A tyrosine on one helix of the target, an N-acetyltransferase from Eubacteriales, sits in the middle of this site, where both helices of an 84-residue minibinder meet it. All structures and outcomes here are computed, with each predicted complex judged at its interface, and none is measured.

Target sequence: MIIKNASENHLNEINEITNYSIINTNFNFNFEPKTLEDTKKWYYEHMEKNFPIIVCLIDDKVVGWASLSTFRDYRGYDKTVEVSLYVKNNYKRMGIGSLLLQKIEEEARNRKFNSIISVITGGNDASINLHKKFGYEIKGNFEKIGFKNNDFLDVLFLYKIL

Starting binder: SDGLSPEEKEALKAELKGMSKAIYKIENGINDIYAVLKAAAEAEGDPNGPAAKKARAFRKKAEKVFEPLPAMFSAILKRLQELQ

Backbone model:
């Protein structure tokens, strides 16, 4: 397993991993799959802002990705970032999530960010437990704040000062 | 999309998403069985013991079931993106 910065060569696979979650789960609040052009725009926006996107590779295949992004578009929040982390469904329970979270936290520290927020849909116990293992604390639980696939969904805000 | 009404597009999208969810259910079922077998191997604590051997044998069979699924999903996703 190799962790590296994403490049344009990885974007189709990032798009597929993300869309698998959009289509099959309530853990991503997008309702329709993203186009490859949407993913390219997202990539270049991250590069412009010096936000990291990292990938985990097995046999040159992307099996997971993580990124940091703006938490809220107000200058007072500039030292707090939101993490996104996805692992291919058939590669779960192989420690890939832990490697990605460890590396994306290192990237956050290198950029002098103060803290990370992870916004996790209730019922995504694997993600909640992973973040707790890394020292994140639940700072908010907003019951039934989300709505997807005719279900009301809780949303948890997990938080870590680096 | 070619000659499909909006109603026909939505029906086809729903069918394609249903096919994707079937793949997802297959993967989750296999992963759940593997998790039970791994827990038994950890409790036994012997990497050459019968629980560890059973977990490895199951994983090898599971890999054959997993093998065609990415290509099937890619085809479903491509069709969904074309309908947007």
């Amino acid at each position: 397993m190799i962790i590296k910065n994403a490049s344009e060569n990885h974007l189709n696979e990032i798009n597929e991993i993300t869309n698998y979650s959009i289509i099959n789960t309530n853990f991503n609040f997008n309702f329709e799959p993203k186009t490859l052009e949407d993913t390219k725009k997202w990539y270049y926006e991250h590069m412009e802002k010096n936000f990291p996107i990292i990938v985990c590779l097995i046999d040159d295949k992307v099996v997971g990705w993580a990124s940091l992004s703006t938490f809220r578009d107000y200058r007072g929040y500039d030292k707090t970032v939101e993490v996104s982390l996805y692992v291919k469904n058939n590669y779960k329970r192989m420690g890939i999530g832990s490697l990605l979270l460890q590396k994306i936290e290192e990237e956050a520290r290198n950029r002098k960010f103060n803290s990370i927020i992870s916004v996790i849909t209730g019922g995504n116990d694997a993600s909640i437990n992973l973040h707790k293992k890394f020292g994140y604390e639940i700072k908010g639980n907003f019951e039934k704040i989300g709505f997807k696939n005719n279900d009301f969904l809780d949303v948890l805000f997990l938080y870590k000062i680096l | 999309s070619d000659g499909l009404s909006p109603e026909e597009k939505e029906a086809l999208k729903a069918e394609l998403k249903g096919m994707s969810k079937a793949i997802y259910k297959i993967e989750n079922g296999i992963n759940d069985i593997y998790a039970v077998l791994k827990a038994a191997a950890e409790a036994e604590g012997d990497p050459n013991g019968p629980a560890a051997k059973k977990a490895r044998a199951f994983r090898k069979k599971a890999e054959k079931v997993f093998e065609p699924l990415p290509a099937m999903f890619s085809a479903i996703l491509k069709r969904l993106q074309e309908l947007q």

That tyrosine is the target's Tyr20. Binder Tyr24 and Phe73 lie against it, and binder Glu27 hydrogen-bonds to it. To one side, the binder's C-terminal end reaches the target loop around Pro33; to the other, both helices meet the target loop from Lys88 to Met94. Every change is made in the binder, on the best design so far, which I call the baseline.

## Design 1: Lys38 and Phe73

With leucine in place of Lys38 and isoleucine in place of Phe73, the binder is predicted to bind about as well as before. Position 38 only grazes target Arg93 either way. Isoleucine stays against target Tyr20 but loses Ile23, which trades its contact with binder Lys17 for one with Ser20. The start remains the baseline.

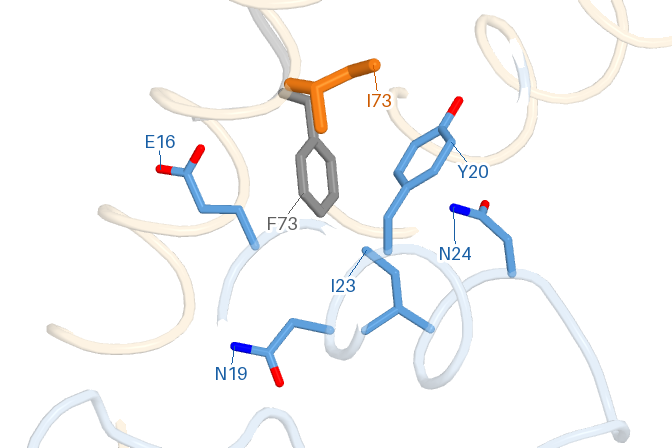
Isoleucine (orange) in place of Phe73 (gray), with target Glu16, Asn19, Tyr20, Ile23 and Asn24 in blue. The close-ups each come from a single predicted structure, whose polar contacts are dashed; some don't hold up in repeat predictions, and the text doesn't count them.

## Design 2: Glu27 and Phe73

Arginine in place of Glu27, with leucine in place of Phe73, is predicted to bind far worse. No reliable pose emerges, so there are no new contacts to read. Glu27 normally hydrogen-bonds to target Tyr20 and Asn89, and a longer, positive side chain plausibly cannot take over, though the leucine may contribute.

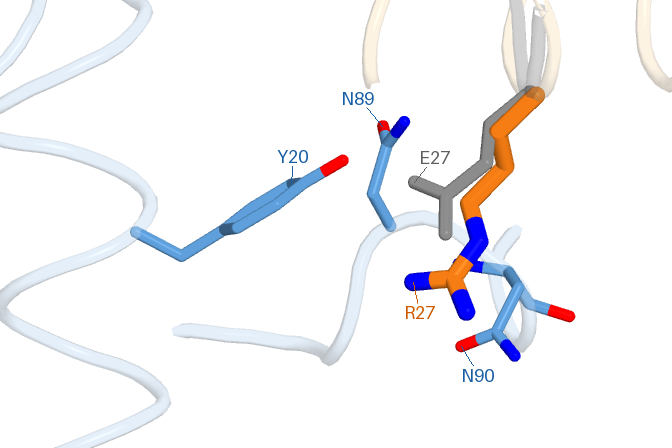
Arginine in place of Glu27, overlaid on the baseline pose beside target Tyr20, Asn89 and Asn90.

## Design 3: Lys38 and Phe73

This design has leucine in place of Lys38 and glutamate in place of Phe73, and is predicted to bind much worse. Glu73 touches target Tyr20 but not Ile23, and binder Gln81 and Gln84 lose their hydrogen bonds to the target backbone at Lys34 and Pro33. Only position 73 differs from design 1, which singles out the glutamate. Burying a charge against a hydrophobic patch is the likely cost.

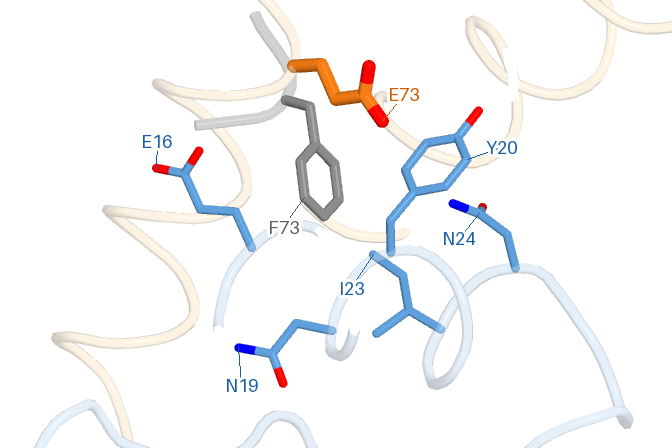
Glutamate in place of Phe73, near target Tyr20 and Ile23.

## Design 4: Tyr24 and Gln81

Histidine in place of Tyr24 and glutamate in place of Gln81 make predicted binding far worse. The smaller ring hydrogen-bonds to target Tyr20 and still meets Asn24, but no longer reaches Thr25 or Asn89. Glu81 loses the hydrogen bonds to target Asn15 and the Lys34 backbone, perhaps because a carboxylate cannot donate them as an amide can.

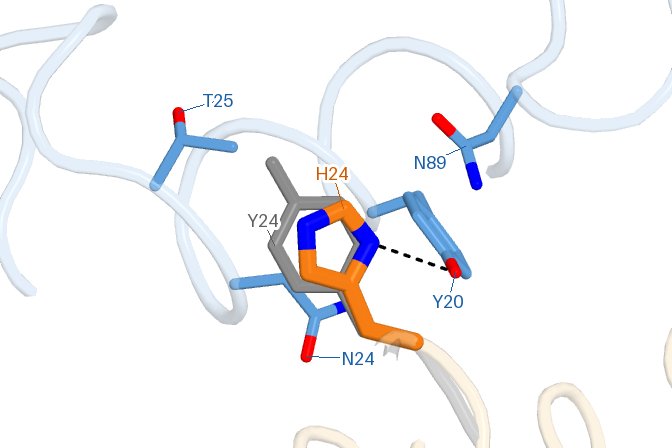
Histidine in place of Tyr24, among target Tyr20, Asn24, Thr25 and Asn89.

## Design 5: Glu27 and Gln84

With leucine in place of Glu27 and asparagine in place of Gln84, the design is predicted to bind far worse. Its placement on the target is uncertain. Leucine cannot make Glu27's hydrogen bonds, and the shorter asparagine might miss the backbone of target Pro33, but neither explanation can be checked.

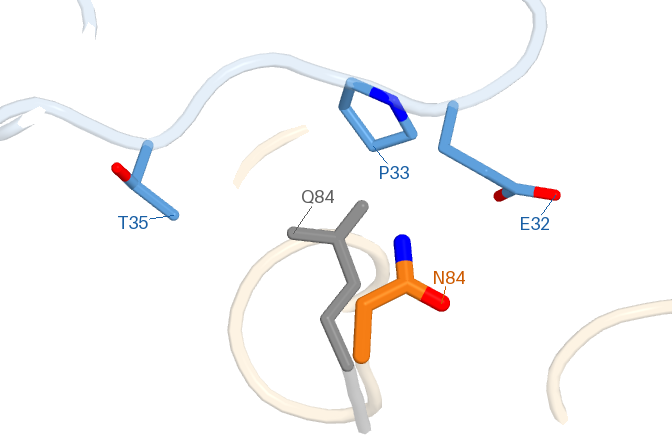
Asparagine in place of Gln84, overlaid on the baseline pose near target Glu32, Pro33 and Thr35.

## Design 6: Tyr24, Glu27 and Gln84

Here histidine in place of Tyr24 joins aspartate in place of Glu27 and lysine in place of Gln84, and the result is predicted to bind much worse. Asp27 keeps the bonds to target Tyr20 and Asn89, but His24 again covers less surface and Lys84 leaves target Pro33. Binder Asn28 and Asn31 also let go of target Asn89, as binder Ala35 does of target Arg93, suggesting that the first helix loosens from this loop.

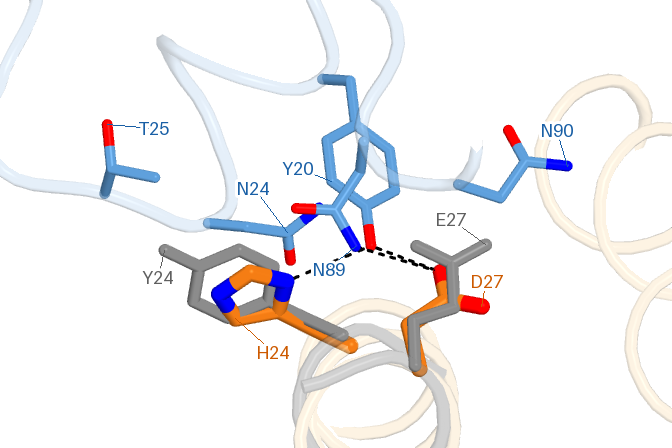
Histidine in place of Tyr24 and aspartate in place of Glu27, with target Tyr20, Asn24 and Asn89.

## Design 7: Ile23 and Tyr24

Valine in place of Ile23 plus leucine in place of Tyr24 gives a design predicted to bind far worse. It has no trustworthy pose. Binder Ile23 only brushes target Tyr20 in the baseline, whereas the Tyr24 ring spans target Tyr20, Asn24, Thr25 and Asn89, so losing the ring seems the likelier cause.

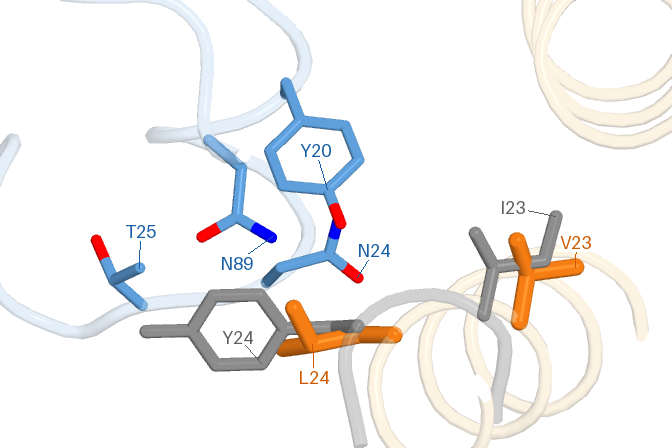
Leucine in place of Tyr24 and valine in place of Ile23, with target Tyr20, Asn24, Thr25 and Asn89.

## Design 8: Tyr24 and Gln81

The binder with serine in place of Tyr24 and threonine in place of Gln81 is predicted to bind worse. Serine hydrogen-bonds to target Tyr20 and touches Asn24, but gives up Thr25 and Asn89. Threonine loses the glutamine's hydrogen bonds and merely skims target Thr35. Both side chains look too short for their jobs.

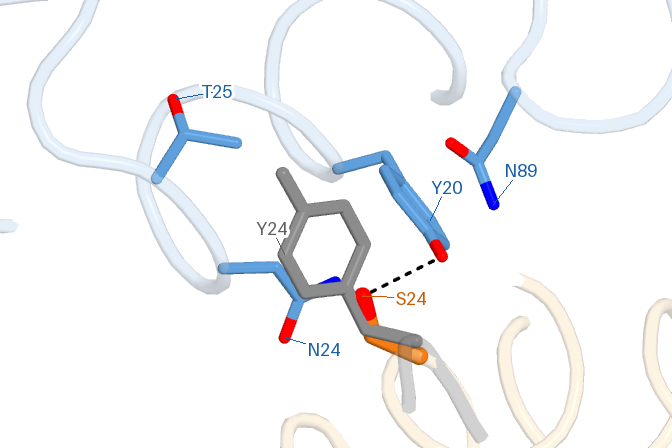
Serine in place of Tyr24, beside target Tyr20, Asn24, Thr25 and Asn89.

## Design 9: Arg59 and Phe73

Tryptophan in place of Arg59 and methionine in place of Phe73 worsen predicted binding. Arginine lies against target Met94, while tryptophan finds no lasting partner. Methionine keeps target Tyr20 but loses Ile23. Binder Leu77 now touches both, which apparently does not make up for these losses and for first-helix contacts lost at target Asn89 and Arg93.

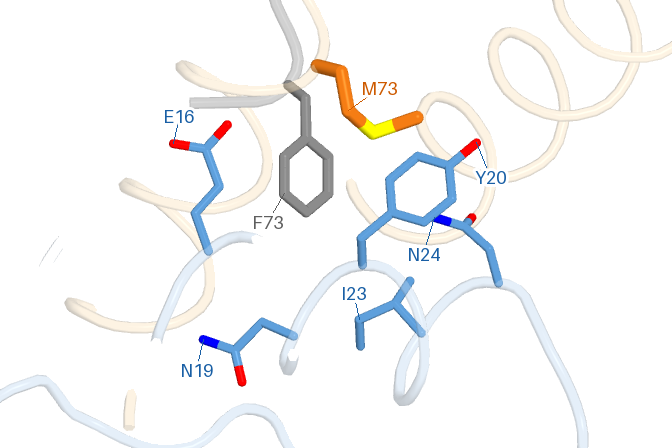
Methionine in place of Phe73, near target Tyr20 and Ile23.

## Design 10: Arg59, Phe73 and Ser74

Combining alanine in place of Arg59, methionine in place of Phe73 and tyrosine in place of Ser74, this design is predicted to bind far worse. The complex cannot be modelled with confidence. Alanine probably falls short of target Met94, and tyrosine may crowd the spot where the small serine hydrogen-bonds to target Glu16.

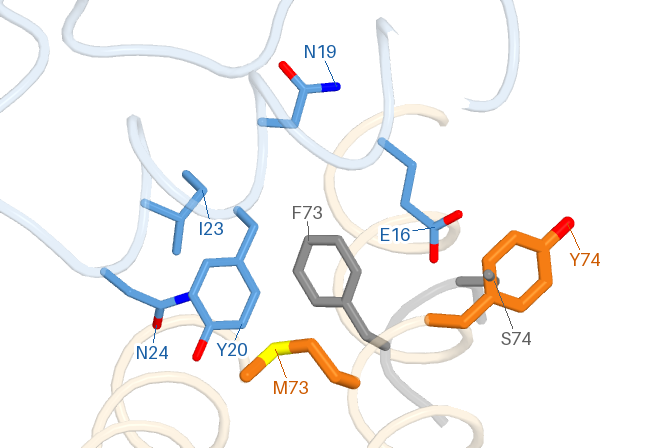
Methionine in place of Phe73 and tyrosine in place of Ser74, with target Glu16, Tyr20 and Ile23.

## Design 11: Tyr24, Asn28 and Leu77

With isoleucine in place of Tyr24, glycine in place of Asn28 and methionine in place of Leu77, predicted binding is much worse. Without a dependable pose, the blame is hard to divide. The changes remove the broad ring and a side-chain bond to target Asn89, and alter the residue resting on target Glu16, Asn19 and Pro33. Glycine also tends to destabilize helices.

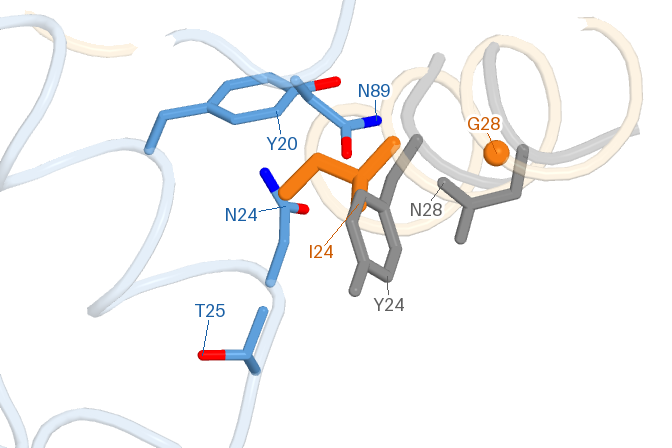
Isoleucine in place of Tyr24 and glycine in place of Asn28, overlaid on the baseline pose by target Tyr20, Asn24 and Asn89.

## Design 12: Asn28 and Phe73

Histidine in place of Asn28, together with tyrosine in place of Phe73, is predicted to bind far worse. Tyr73 gains hydrogen bonds to the target backbone at Glu16 and Tyr20 but loses Ile23. His28 drops the bond to target Asn89, binder Asn31 switches from that residue to target Asn90, and binder Ala35 leaves target Arg93. The new bonds apparently cannot offset the disruption.

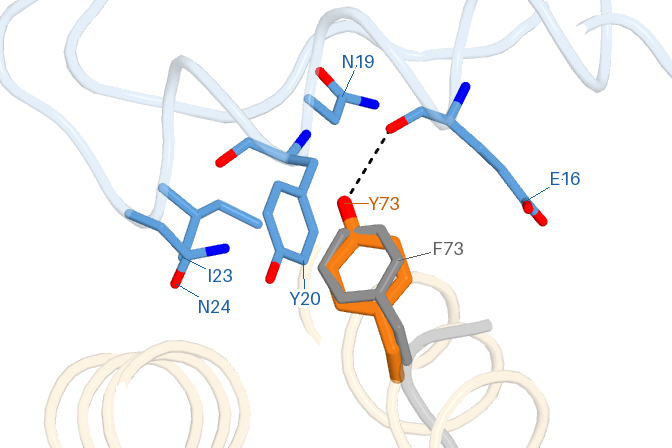
Tyrosine in place of Phe73, with target Glu16, Tyr20 and Ile23.

## Design 13: Pro6 and Glu63

With glutamate in place of Pro6 and phenylalanine in place of Glu63, the design is predicted to bind better. Glu63 has no stable partner, whereas Phe63 settles against target Tyr91. Binder Tyr34 also meets target Arg93, and binder Arg59 bonds to the backbone of target Asn90. The aromatic pairing is the likelier explanation, since position 6 stays off the target, but it is not tested alone. Both changes enter the baseline.

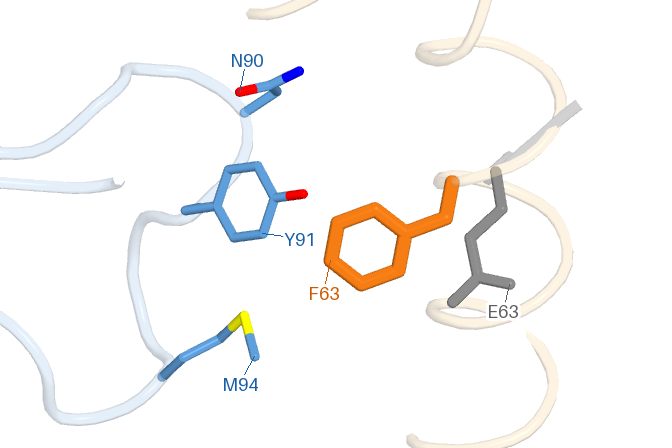
Phenylalanine in place of Glu63, near target Asn90, Tyr91 and Met94.

## Design 14: Lys21 and Phe63

Serine in place of Lys21 and threonine in place of Phe63 give a binder predicted to bind worse than the new baseline. The backbone hydrogen bond between position 21 and target Asn24 survives, but threonine loses target Tyr91. Binder Lys17 also loses its packing against target Ile23, and binder Gln84 its bond to target Pro33. This supports a ring at 63, though the serine may share the cost.

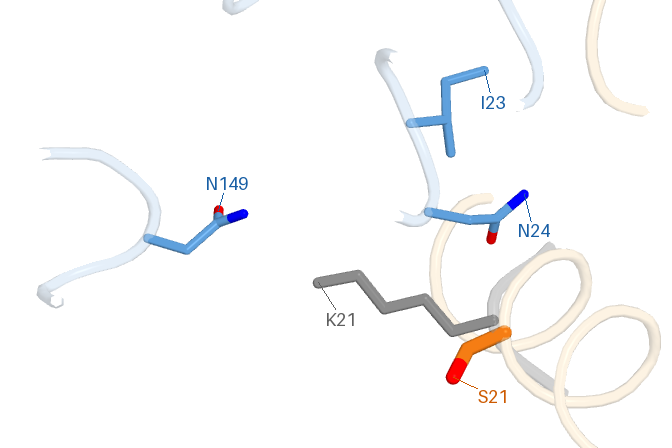
Serine in place of Lys21, with target Ile23, Asn24 and Asn149.

## Design 15: Ile33, Pro70 and Ala71

This design carries threonine in place of Ile33, aspartate in place of Pro70 and lysine in place of Ala71, and is predicted to bind better. Proline hardly reaches target Asn90, whereas aspartate hydrogen-bonds to it and forms a salt bridge with target Lys88. Binder Glu27 shifts a bond from target Asn89 to Asn90. Positions 33 and 71 make no lasting target contact, so Asp70 probably matters most, and removing a proline may also help the helix. All three changes are carried forward.

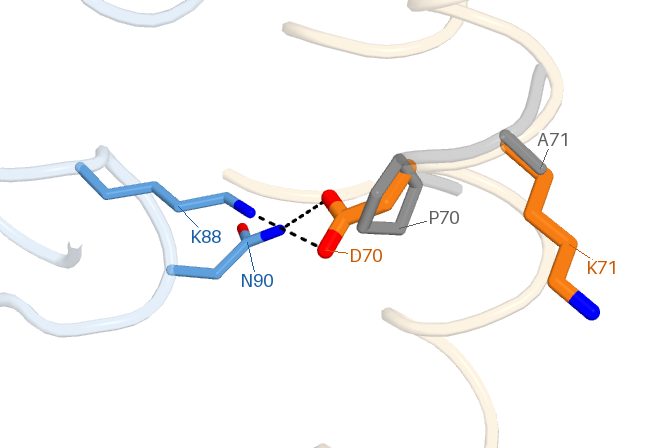
Aspartate in place of Pro70 and lysine in place of Ala71, with target Lys88 and Asn90.

## Design 16: Lys9 and Arg56

Isoleucine in place of Lys9 and lysine in place of Arg56 leave predicted binding essentially unchanged. Neither position engages the target before or after, and the baseline stays.

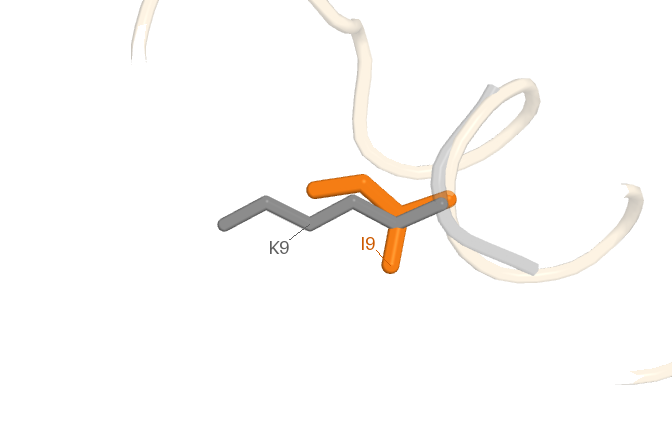
Isoleucine in place of Lys9, with no target residue near enough to show.

## Design 17: Asp2 and Gly3

With serine in place of Asp2 and aspartate in place of Gly3, the binder is predicted to bind much as the baseline does. Both sit in the N-terminal loop without stable target contacts, and neither change is kept.

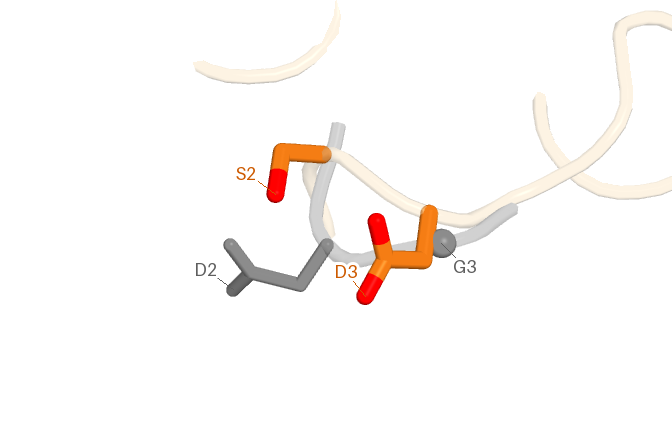
Serine in place of Asp2 and aspartate in place of Gly3, with no target residue in range.

## What the predictions favor

The best overall is design 15, predicted to bind better than the start and with a confidently modelled interface. It carries Glu6, Thr33, Phe63, Asp70 and Lys71.

Final binder: SDGLSEEEKEALKAELKGMSKAIYKIENGINDTYAVLKAAAEAEGDPNGPAAKKARAFRKKAFKVFEPLDKMFSAILKRLQELQ

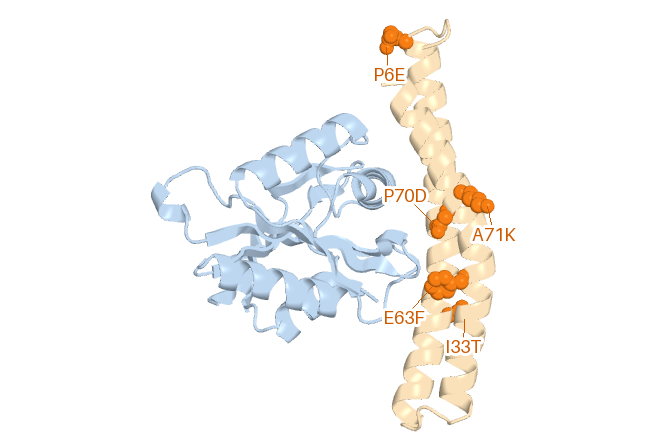
The final complex, with the target pale blue, the binder pale orange and side chains that differ from the start as orange spheres.

Around target Tyr20, the predictions favor a tyrosine at binder position 24 that also reaches target Thr25 and Asn89, a hydrogen-bonding carboxylate at 27, and a hydrophobic side chain at 73, where phenylalanine is retained and isoleucine appears tolerated. Along the target's Lys88 to Met94 loop, they favor an aromatic ring at 63 for Tyr91 and an acid at 70 for Lys88 and Asn90, with binder Asn28, Asn31 and Arg59 left in place. At the other end, glutamines at 81 and 84 hold the target backbone at Lys34 and Pro33.

The clearest thing to avoid is a negative charge at 73. Designs that shrink Tyr24, put arginine or leucine at 27, or replace Asn28 or those glutamines are also predicted to bind worse, although each of these changes comes with others. Changes confined to positions away from the interface make little predicted difference.